# Fitting a nanobody to a helical Hpt domain

A helical surface that mixes oily side chains with glutamates and asparagine poses a chemical problem: a binder must cover the nonpolar groups without leaving the polar ones unpaired. Here that surface belonged to an Hpt domain-containing protein from Paracoccaceae. All structures and binding effects were computed, and none was checked by experiment.

Target: MGLDAFQEVVDLFFIEVEEALEALMHGPGLEAQLHFLKGAALNLGFTEFAALCQSGETMAAAGRPREVRLHLIRAAYGTARDHFLAEWEWRLAA

Starting nanobody: QVQLQESGGGVVGPGGSLRLACAFSGRSVSEFIPAWFRQTPGEERDFVAAIVGLAGYTSYGDFVEGRFTITRDNAKNTVNLQMNFLKPEDTADYYCAALEIDSNFRQTLYWGQGTQVTVSS

This is the structural model for those sequences.
Amino acid sequence: MGLDAFQEVVDLFFIEVEEALEALMHGPGLEAQLHFLKGAALNLGFTEFAALCQSGETMAAAGRPREVRLHLIRAAYGTARDHFLAEWEWRLAA
Amino acid sequence: QVQLQESGGGVVGPGGSLRLACAFSGRSVSEFIPAWFRQTPGEERDFVAAIVGLAGYTSYGDFVEGRFTITRDNAKNTVNLQMNFLKPEDTADYYCAALEIDSNFRQTLYWGQGTQVTVSS
């Protein structure tokens, strides 16, 4: 049962990502915040969320951080997280 | 396809150090959540360490007690485990593992063949 051993690291990862999401705001650090979130998203297969983070990172880098739609980014994360956890819990129960 | 090959195991005295390496081939280490496990005969594999994300978040089994450090080198396509202050209780086969989570959230766990660490008094 190798997947059980990864449960703690996956849980720690979600805590760190969700803290970064809560700290997400328009401002000078937005590009770096979105870069971090994009990288995290790809490790868990959150491709739609990662694409939104990438788009926002590019926009912030171009000097347009206030145009980044933070609500959409947060919503995409929530959708992906729910799907991931349903698959993760199903695999553990099987 | 991905293949994992461990190296660096051996015999060391108590209090000594060893550095394990796991070489990834076929695919990049960045596609996985890499980890180390260890196993003694007749027991289940114990979690030792994992590293995840671009920032390199780490988790360790309780028995590690700050003595081991996992690191990842994407350029060399390797994951390493620095093991310090080794105790006889650390004697085991050490396995590299890689967790893949694809875009459909399927999980696949790959294993290396193991490298023996022996801490003798």
């Amino acid at each position: 049962m190798g997947l059980d051993a990864f449960q703690e690291v996956v849980d720690l990862f979600f805590i760190e990502v969700e803290e970064a999401l809560e700290a997400l705001m328009h401002g000078p650090g937005l590009e770096a915040q979105l870069h971090f979130l994009k990288g995290a998203a790809l490790n868990l297969g959150f491709t739609e969320f990662a694409a939104l983070c990438q788009s926002g990172e590019t926009m912030a880098a171009a000097g347009r951080p206030r145009e980044v739609r933070l609500h959409l980014i947060r919503a995409a994360y929530g959708t992906a997280r729910d799907h991931f956890l349903a698959e993760w819990e199903w695999r553990l129960a099987a | 396809q991905v293949q994992l090959q461990e190296s660096g195991g051996g015999v060391v005295g108590p209090g000594g150090s060893l550095r394990l390496a796991c070489a990834f081939s076929g695919r990049s280490v960045s596609e996985f959540i890499p980890a180390w496990f260890r196993q003694t005969p007749g027991e289940e594999r114990d979690f030792v360490a994992a590293i995840v994300g671009l920032a390199g978040y780490t988790s360790y089994g309780d028995f590690v007690e700050g003595r081991f450090t996992i690191t990842r080198d994407n350029a060399k396509n390797t994951v390493n485990l620095q093991m310090n202050f080794l105790k006889p209780e650390d004697t085991a086969d050490y396995y590299c593992a890689a967790l893949e989570i694809d875009s459909n959230f399927r999980q696949t766990l790959y294993w290396g063949q193991g490298t023996q660490v022996t801490v003798s008094s």

Each mutant was compared with the baseline, the best design so far. Substituted residues are the binder's and their contact partners the target's, numbered sequentially along each chain.

## Ser30 to Pro

Ser30, in CDR1, had no assignable contacts because the starting design could not be placed reliably. In predicted binding, proline was neither a gain nor a loss. Placement remained uncertain, and serine stayed.

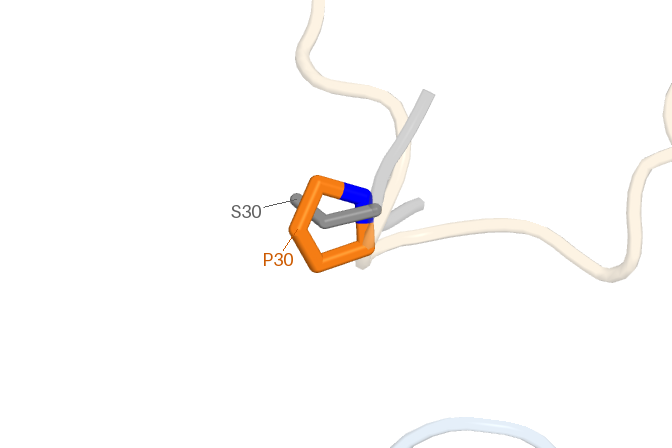
Ser30 to Pro, old side chain gray and new orange, with no target residues (blue in other close-ups) near enough to draw. The close-ups each come from a single predicted structure, whose polar contacts are dashed; some don't hold up in repeat predictions, and the text doesn't count them.

## Glu31 to Asn, Leu54 to Met, Thr58 to Ser

Glu31 in CDR1 and Leu54 and Thr58 in CDR2 likewise lacked defined partners. The predicted effect on affinity was beneficial, and this mutant became the baseline. Met54 lay against target Phe36, Gly39 and Ala40, its backbone hydrogen-bonded to Glu16. Asn31 grazed Leu42 and Asn43, and Ser58 grazed Val9 and Leu12. Flexible methionine may suit that shallow patch, although no substitution was isolated.

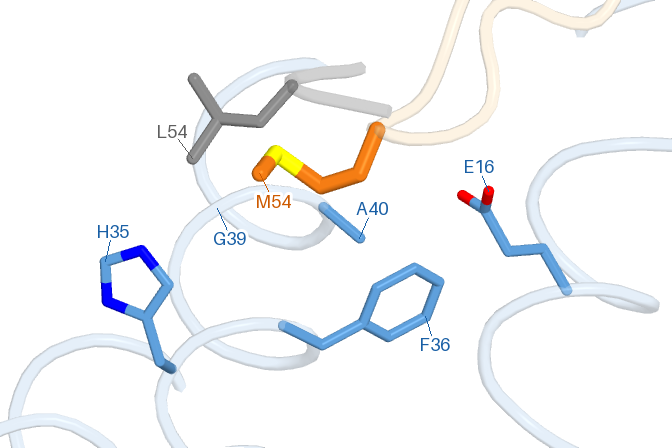
Leu54 to Met, with target Glu16, Phe36, Gly39 and Ala40.

## Ala50 to Arg, Leu99 to Phe, Phe105 to Ile

Ala50 in CDR2 touched target Phe6 and Val9. In CDR3, Leu99 touched Leu3, Phe6 and Trp88, while Phe105 nestled among Phe46, Ala80, His83, Phe84 and Glu87. Modeled binding dropped sharply, leaving no reliable placement. Crowding at 50 or 99, or losing the ring at 105, could explain it.

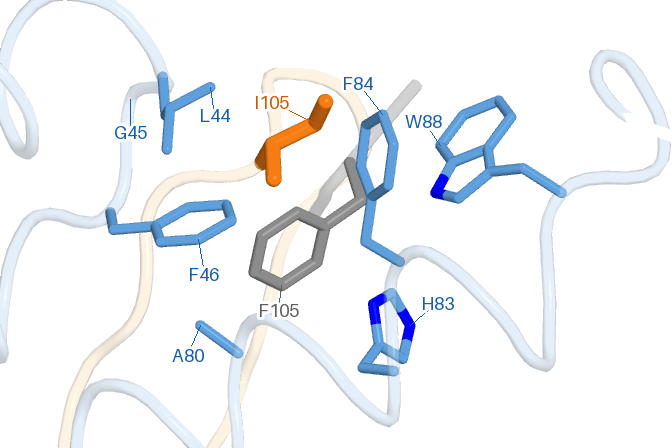
Phe105 to Ile, with target Phe46, Ala80, His83 and Phe84.

## Gly53 to Ala, Arg106 to Tyr

The Gly53 backbone in CDR2 hydrogen-bonded to target Asn43, and Arg106 in CDR3 brushed Arg91. Against the baseline, this mutant lost on predicted affinity, and its contacts were unresolved. Even a methyl group may disturb a loop shaped around glycine.

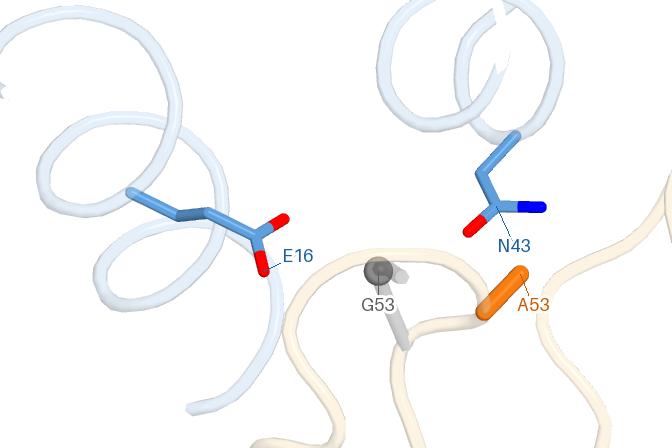
Gly53 to Ala, overlaid on the baseline pose, with target Glu16 and Asn43.

## Gly53 to Phe, Ser59 to Tyr

Gly53 bonded to target Asn43, while Ser59 in CDR2 touched and hydrogen-bonded to Glu8. In predicted binding, the pair was a step backward. No dependable pose emerged, perhaps because rings overfilled these small positions.

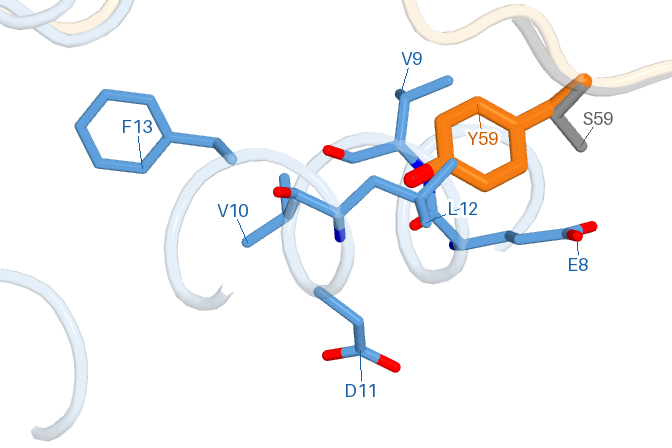
Ser59 to Tyr, overlaid on the baseline pose, with target Glu8, Val9 and Leu12.

## Tyr57 to Lys, Leu99 to Tyr

Tyr57 in CDR2 rested on target Leu12 and Glu16, and Leu99 on Leu3, Phe6 and Trp88. The expected effect on affinity was strongly detrimental, with placement uncertain. Tyrosine's bulk and hydroxyl may fit poorly in the oily surroundings of position 99.

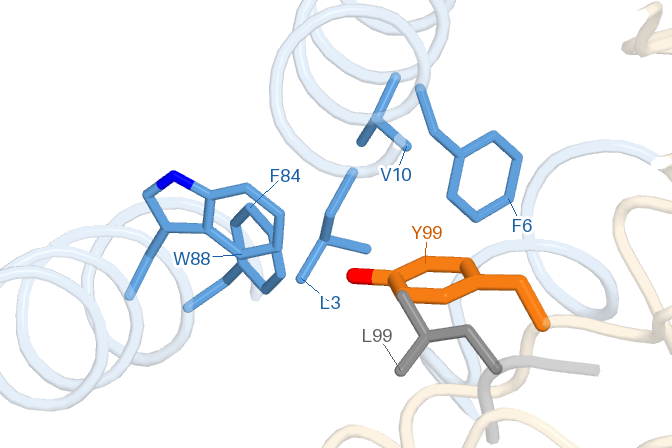
Leu99 to Tyr, with target Leu3, Phe6 and Trp88.

## Phe32 to Gln, Gly53 to Lys, Phe105 to Tyr

Phe32 in CDR1 skimmed target Asn43, Gly53's partner, and Phe105 occupied the Phe46 and Phe84 pocket. Computed binding fell steeply. With no trustworthy pose, the cost of the added hydroxyl could not be separated from the other substitutions.

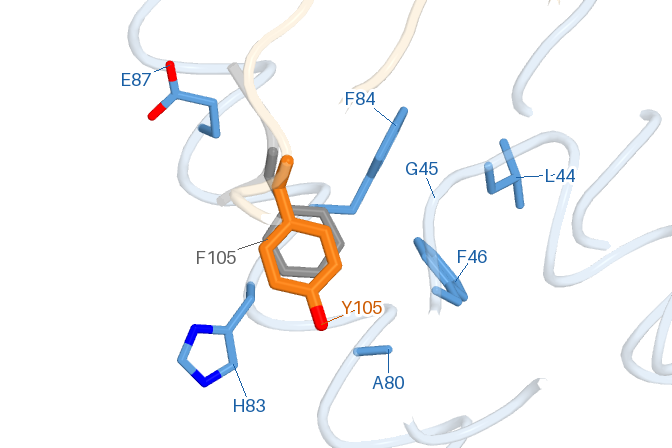
Phe105 to Tyr, with target Phe46, His83 and Phe84.

## Ile51 to Met, Val52 to Thr, Ser59 to Asp

In CDR2, Ile51 had no lasting contact, Val52 touched target Val9, Phe13 and Asn43, and Ser59 bonded to Glu8. The mutant lost heavily on predicted affinity and could not be placed confidently. Threonine may have buried a polar group, and aspartate may have repelled Glu8.

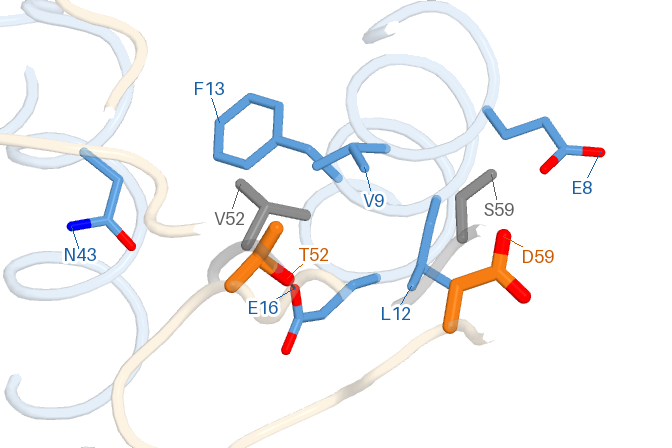
Val52 to Thr and Ser59 to Asp, with target Glu8, Val9, Phe13 and Asn43.

## Phe32 to Tyr, Val52 to Ala, Phe105 to His

Phe32 bordered target Asn43, Val52 covered Val9 and Phe13, and Phe105 filled its pocket. For modeled binding, this was a step back. Contacts were undefined, but smaller side chains at 52 and 105 plausibly buried less nonpolar surface.

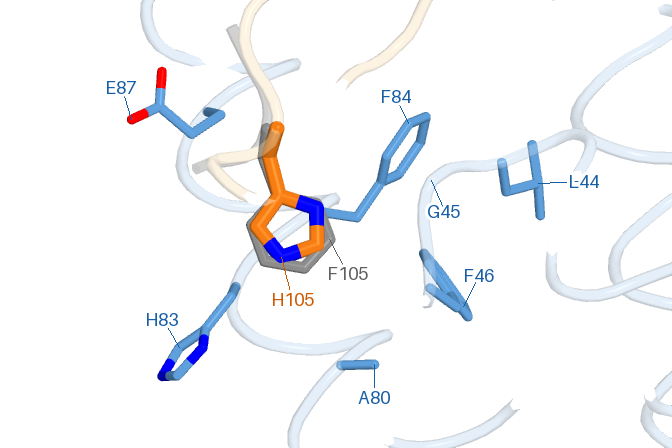
Phe105 to His, with target Phe46, His83 and Phe84.

## Met54 to Leu, Tyr57 to Arg

Met54 covered target Phe36, Gly39 and Ala40, and Tyr57 met Leu12 and Glu16. The computed effect on affinity was detrimental. Arg57 kept both partners and formed a salt bridge with Glu16, but Leu54 retained only Gly39 and lost the backbone bond to Glu16. Binder Val52 also left Asn43, and binder Phe105 left Ala80. Branched leucine may fit less well than methionine.

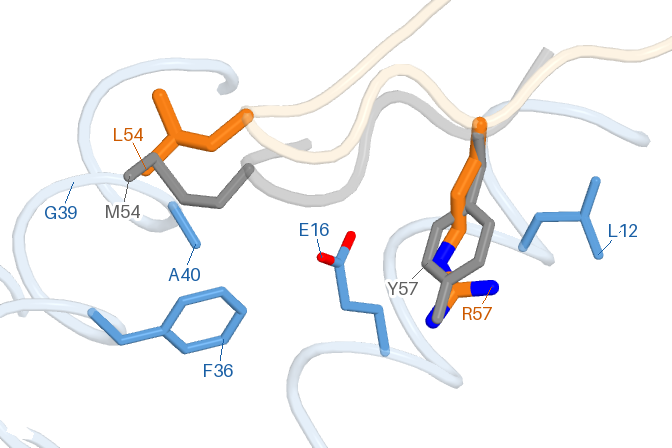
Met54 to Leu and Tyr57 to Arg, with target Leu12, Glu16, Phe36 and Gly39.

## Ser59 to Arg, Ser103 to Asn

Ser59 bonded to target Glu8, and Ser103 in CDR3 lightly touched Gly45 and Thr47. Predicted binding plunged, with no clear pose. Arginine's size may have outweighed any attraction to Glu8, though Asn103 could also have contributed.

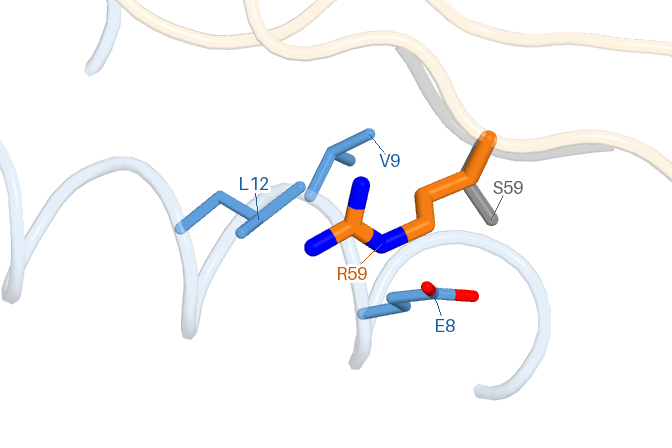
Ser59 to Arg, overlaid on the baseline pose, with target Glu8, Val9 and Leu12.

## Ser30 to Gly, Tyr57 to Arg

Ser30's backbone bonded to target Asn43, and Tyr57 lay on Leu12 and Glu16. This mutant won on predicted affinity and became the baseline. Those contacts persisted, and Arg57 added a salt bridge to Glu19. Arginine probably suits this acidic helix, which points to Leu54 as the earlier liability, although Gly30 may have helped here.

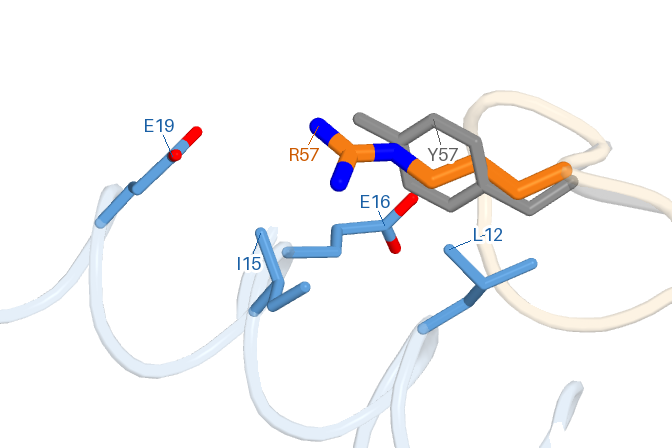
Tyr57 to Arg, with target Leu12, Glu16 and Glu19.

## Gly53 to Glu

Gly53 still bonded to target Asn43. In modeled binding, this lone substitution was a large step backward, and the pose became unreliable. Charge may matter, but the alanine, phenylalanine and lysine mutants also suffered, suggesting little tolerance for any side chain.

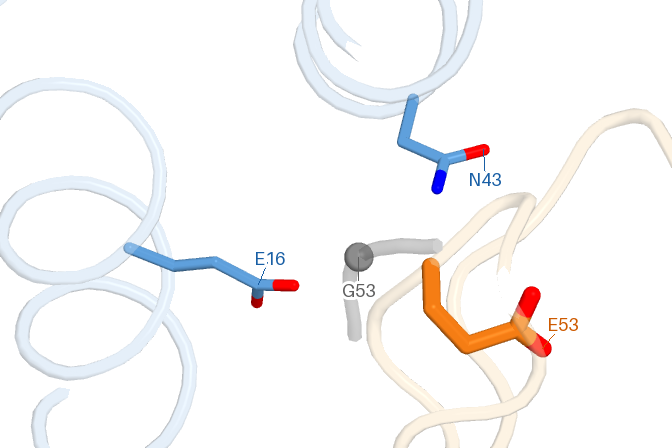
Gly53 to Glu, with target Glu16 and Asn43.

## Phe32 to Ile, Gly53 to Tyr, Phe105 to Lys

Phe32 and Gly53 met target Asn43, and Phe105 sat against Phe46 and Phe84. The predicted effect on affinity was severely detrimental. Placement was uncertain, but losing glycine and putting charge into an oily pocket were both plausible causes.

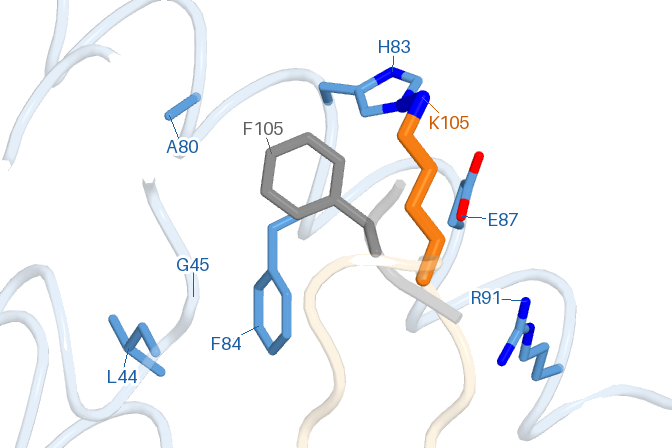
Phe105 to Lys, with target Ala80, His83, Phe84 and Glu87.

## Gln107 to Pro

Gln107 in CDR3 touched target Leu3 and Trp88 and hydrogen-bonded to Arg91. With proline, modeled binding rose, and the substitution was kept. Pro107 leaned on Leu3 and Arg91, while binder Ala50 left Phe6 and binder Ser59 lost its hydrogen bond to Glu8. The contacts did not explain the gain; proline may have stiffened the loop.

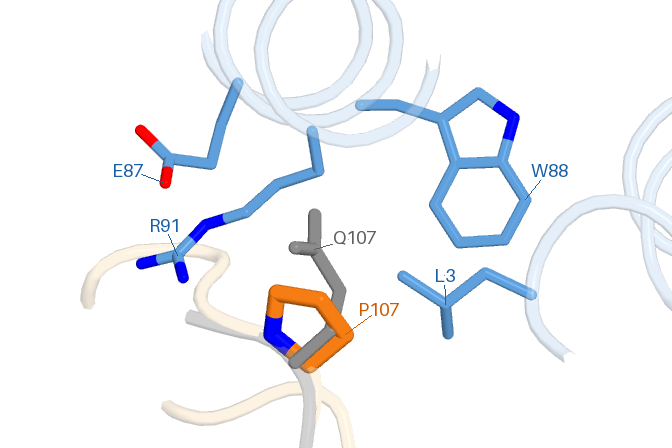
Gln107 to Pro, with target Leu3, Trp88 and Arg91.

## Phe32 to Tyr, Ala55 to Leu

Phe32 grazed target Asn43, and the Ala55 backbone in CDR2 bonded to Glu16. The mutant beat the baseline on predicted affinity and replaced it. Leu55 kept that bond and pressed against Glu16 and Phe36, while Tyr32 brushed Leu42 and Asn43. Binder Ile33 reached Asn43 and binder Ala50 regained Phe6, though Arg57 lost a salt bridge with Glu16. Extra burial may have helped, but neither substitution was tested alone.

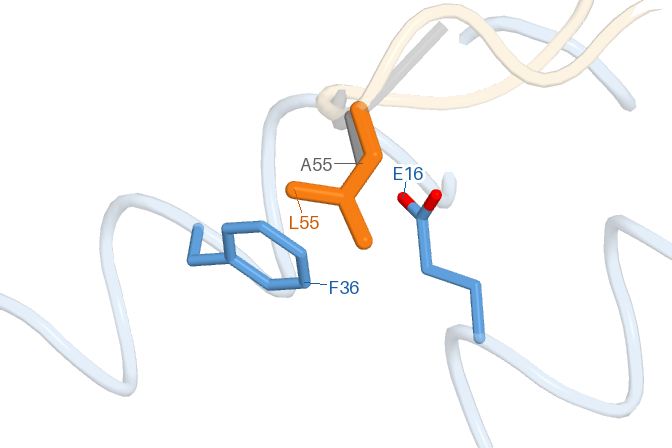
Ala55 to Leu, with target Glu16 and Phe36.

## Phe105 to Asp

Phe105 contacted target Phe46, Ala80, His83 and Phe84. In predicted binding, aspartate was a major setback. Asp105 made no stable contact, probably because burying a carboxylate is costly. Binder Phe37 gained Gly2, and Pro107 gained Phe84 and a backbone bond to Arg91. However, binder Gly30 lost its backbone-to-backbone bond with Asn43, and binder Ile33 left Asn43 and Leu44.

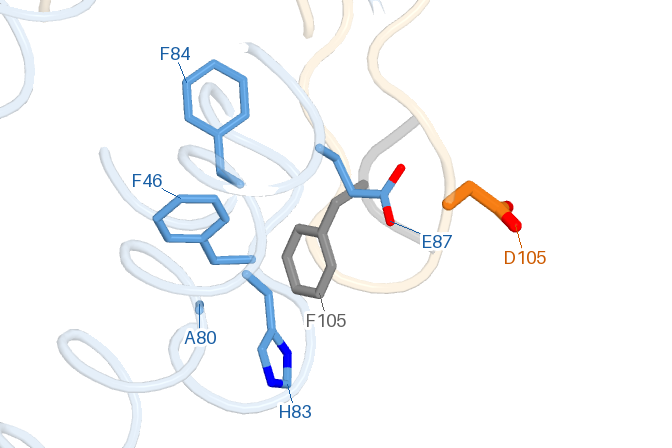
Phe105 to Asp, with target Phe46, Ala80, His83 and Phe84.

## What the target favors

The best design ranked far above the start and had a confidently modeled interface. It carried Gly30, Asn31, Tyr32, Met54, Leu55, Arg57, Ser58 and Pro107.

Final nanobody: QVQLQESGGGVVGPGGSLRLACAFSGRSVGNYIPAWFRQTPGEERDFVAAIVGMLGRSSYGDFVEGRFTITRDNAKNTVNLQMNFLKPEDTADYYCAALEIDSNFRPTLYWGQGTQVTVSS

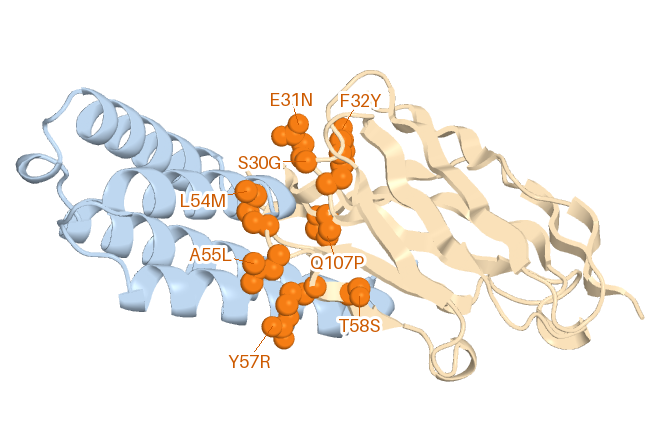
The final complex, target pale blue and binder pale orange, with side chains that differ from the start as orange spheres.

The predictions favored a largely nonpolar interface: binder Phe105 in the target's Phe46 and Phe84 pocket, Leu99 against Phe6 and Trp88, Val52 against Val9 and Phe13, and Met54 and Leu55 over Phe36. Around these, they favored glycines at 30 and 53 bonding to target Asn43, arginine at 57 beside the acidic helix, a small serine at 59 and proline at 107.

They disfavored mutants with any side chain at 53, rings at 99, smaller or polar residues at 52, bulk or charge at 59, or any tested replacement of Phe105. The evidence was most direct at 53, 105 and 107, where single substitutions isolated the effect.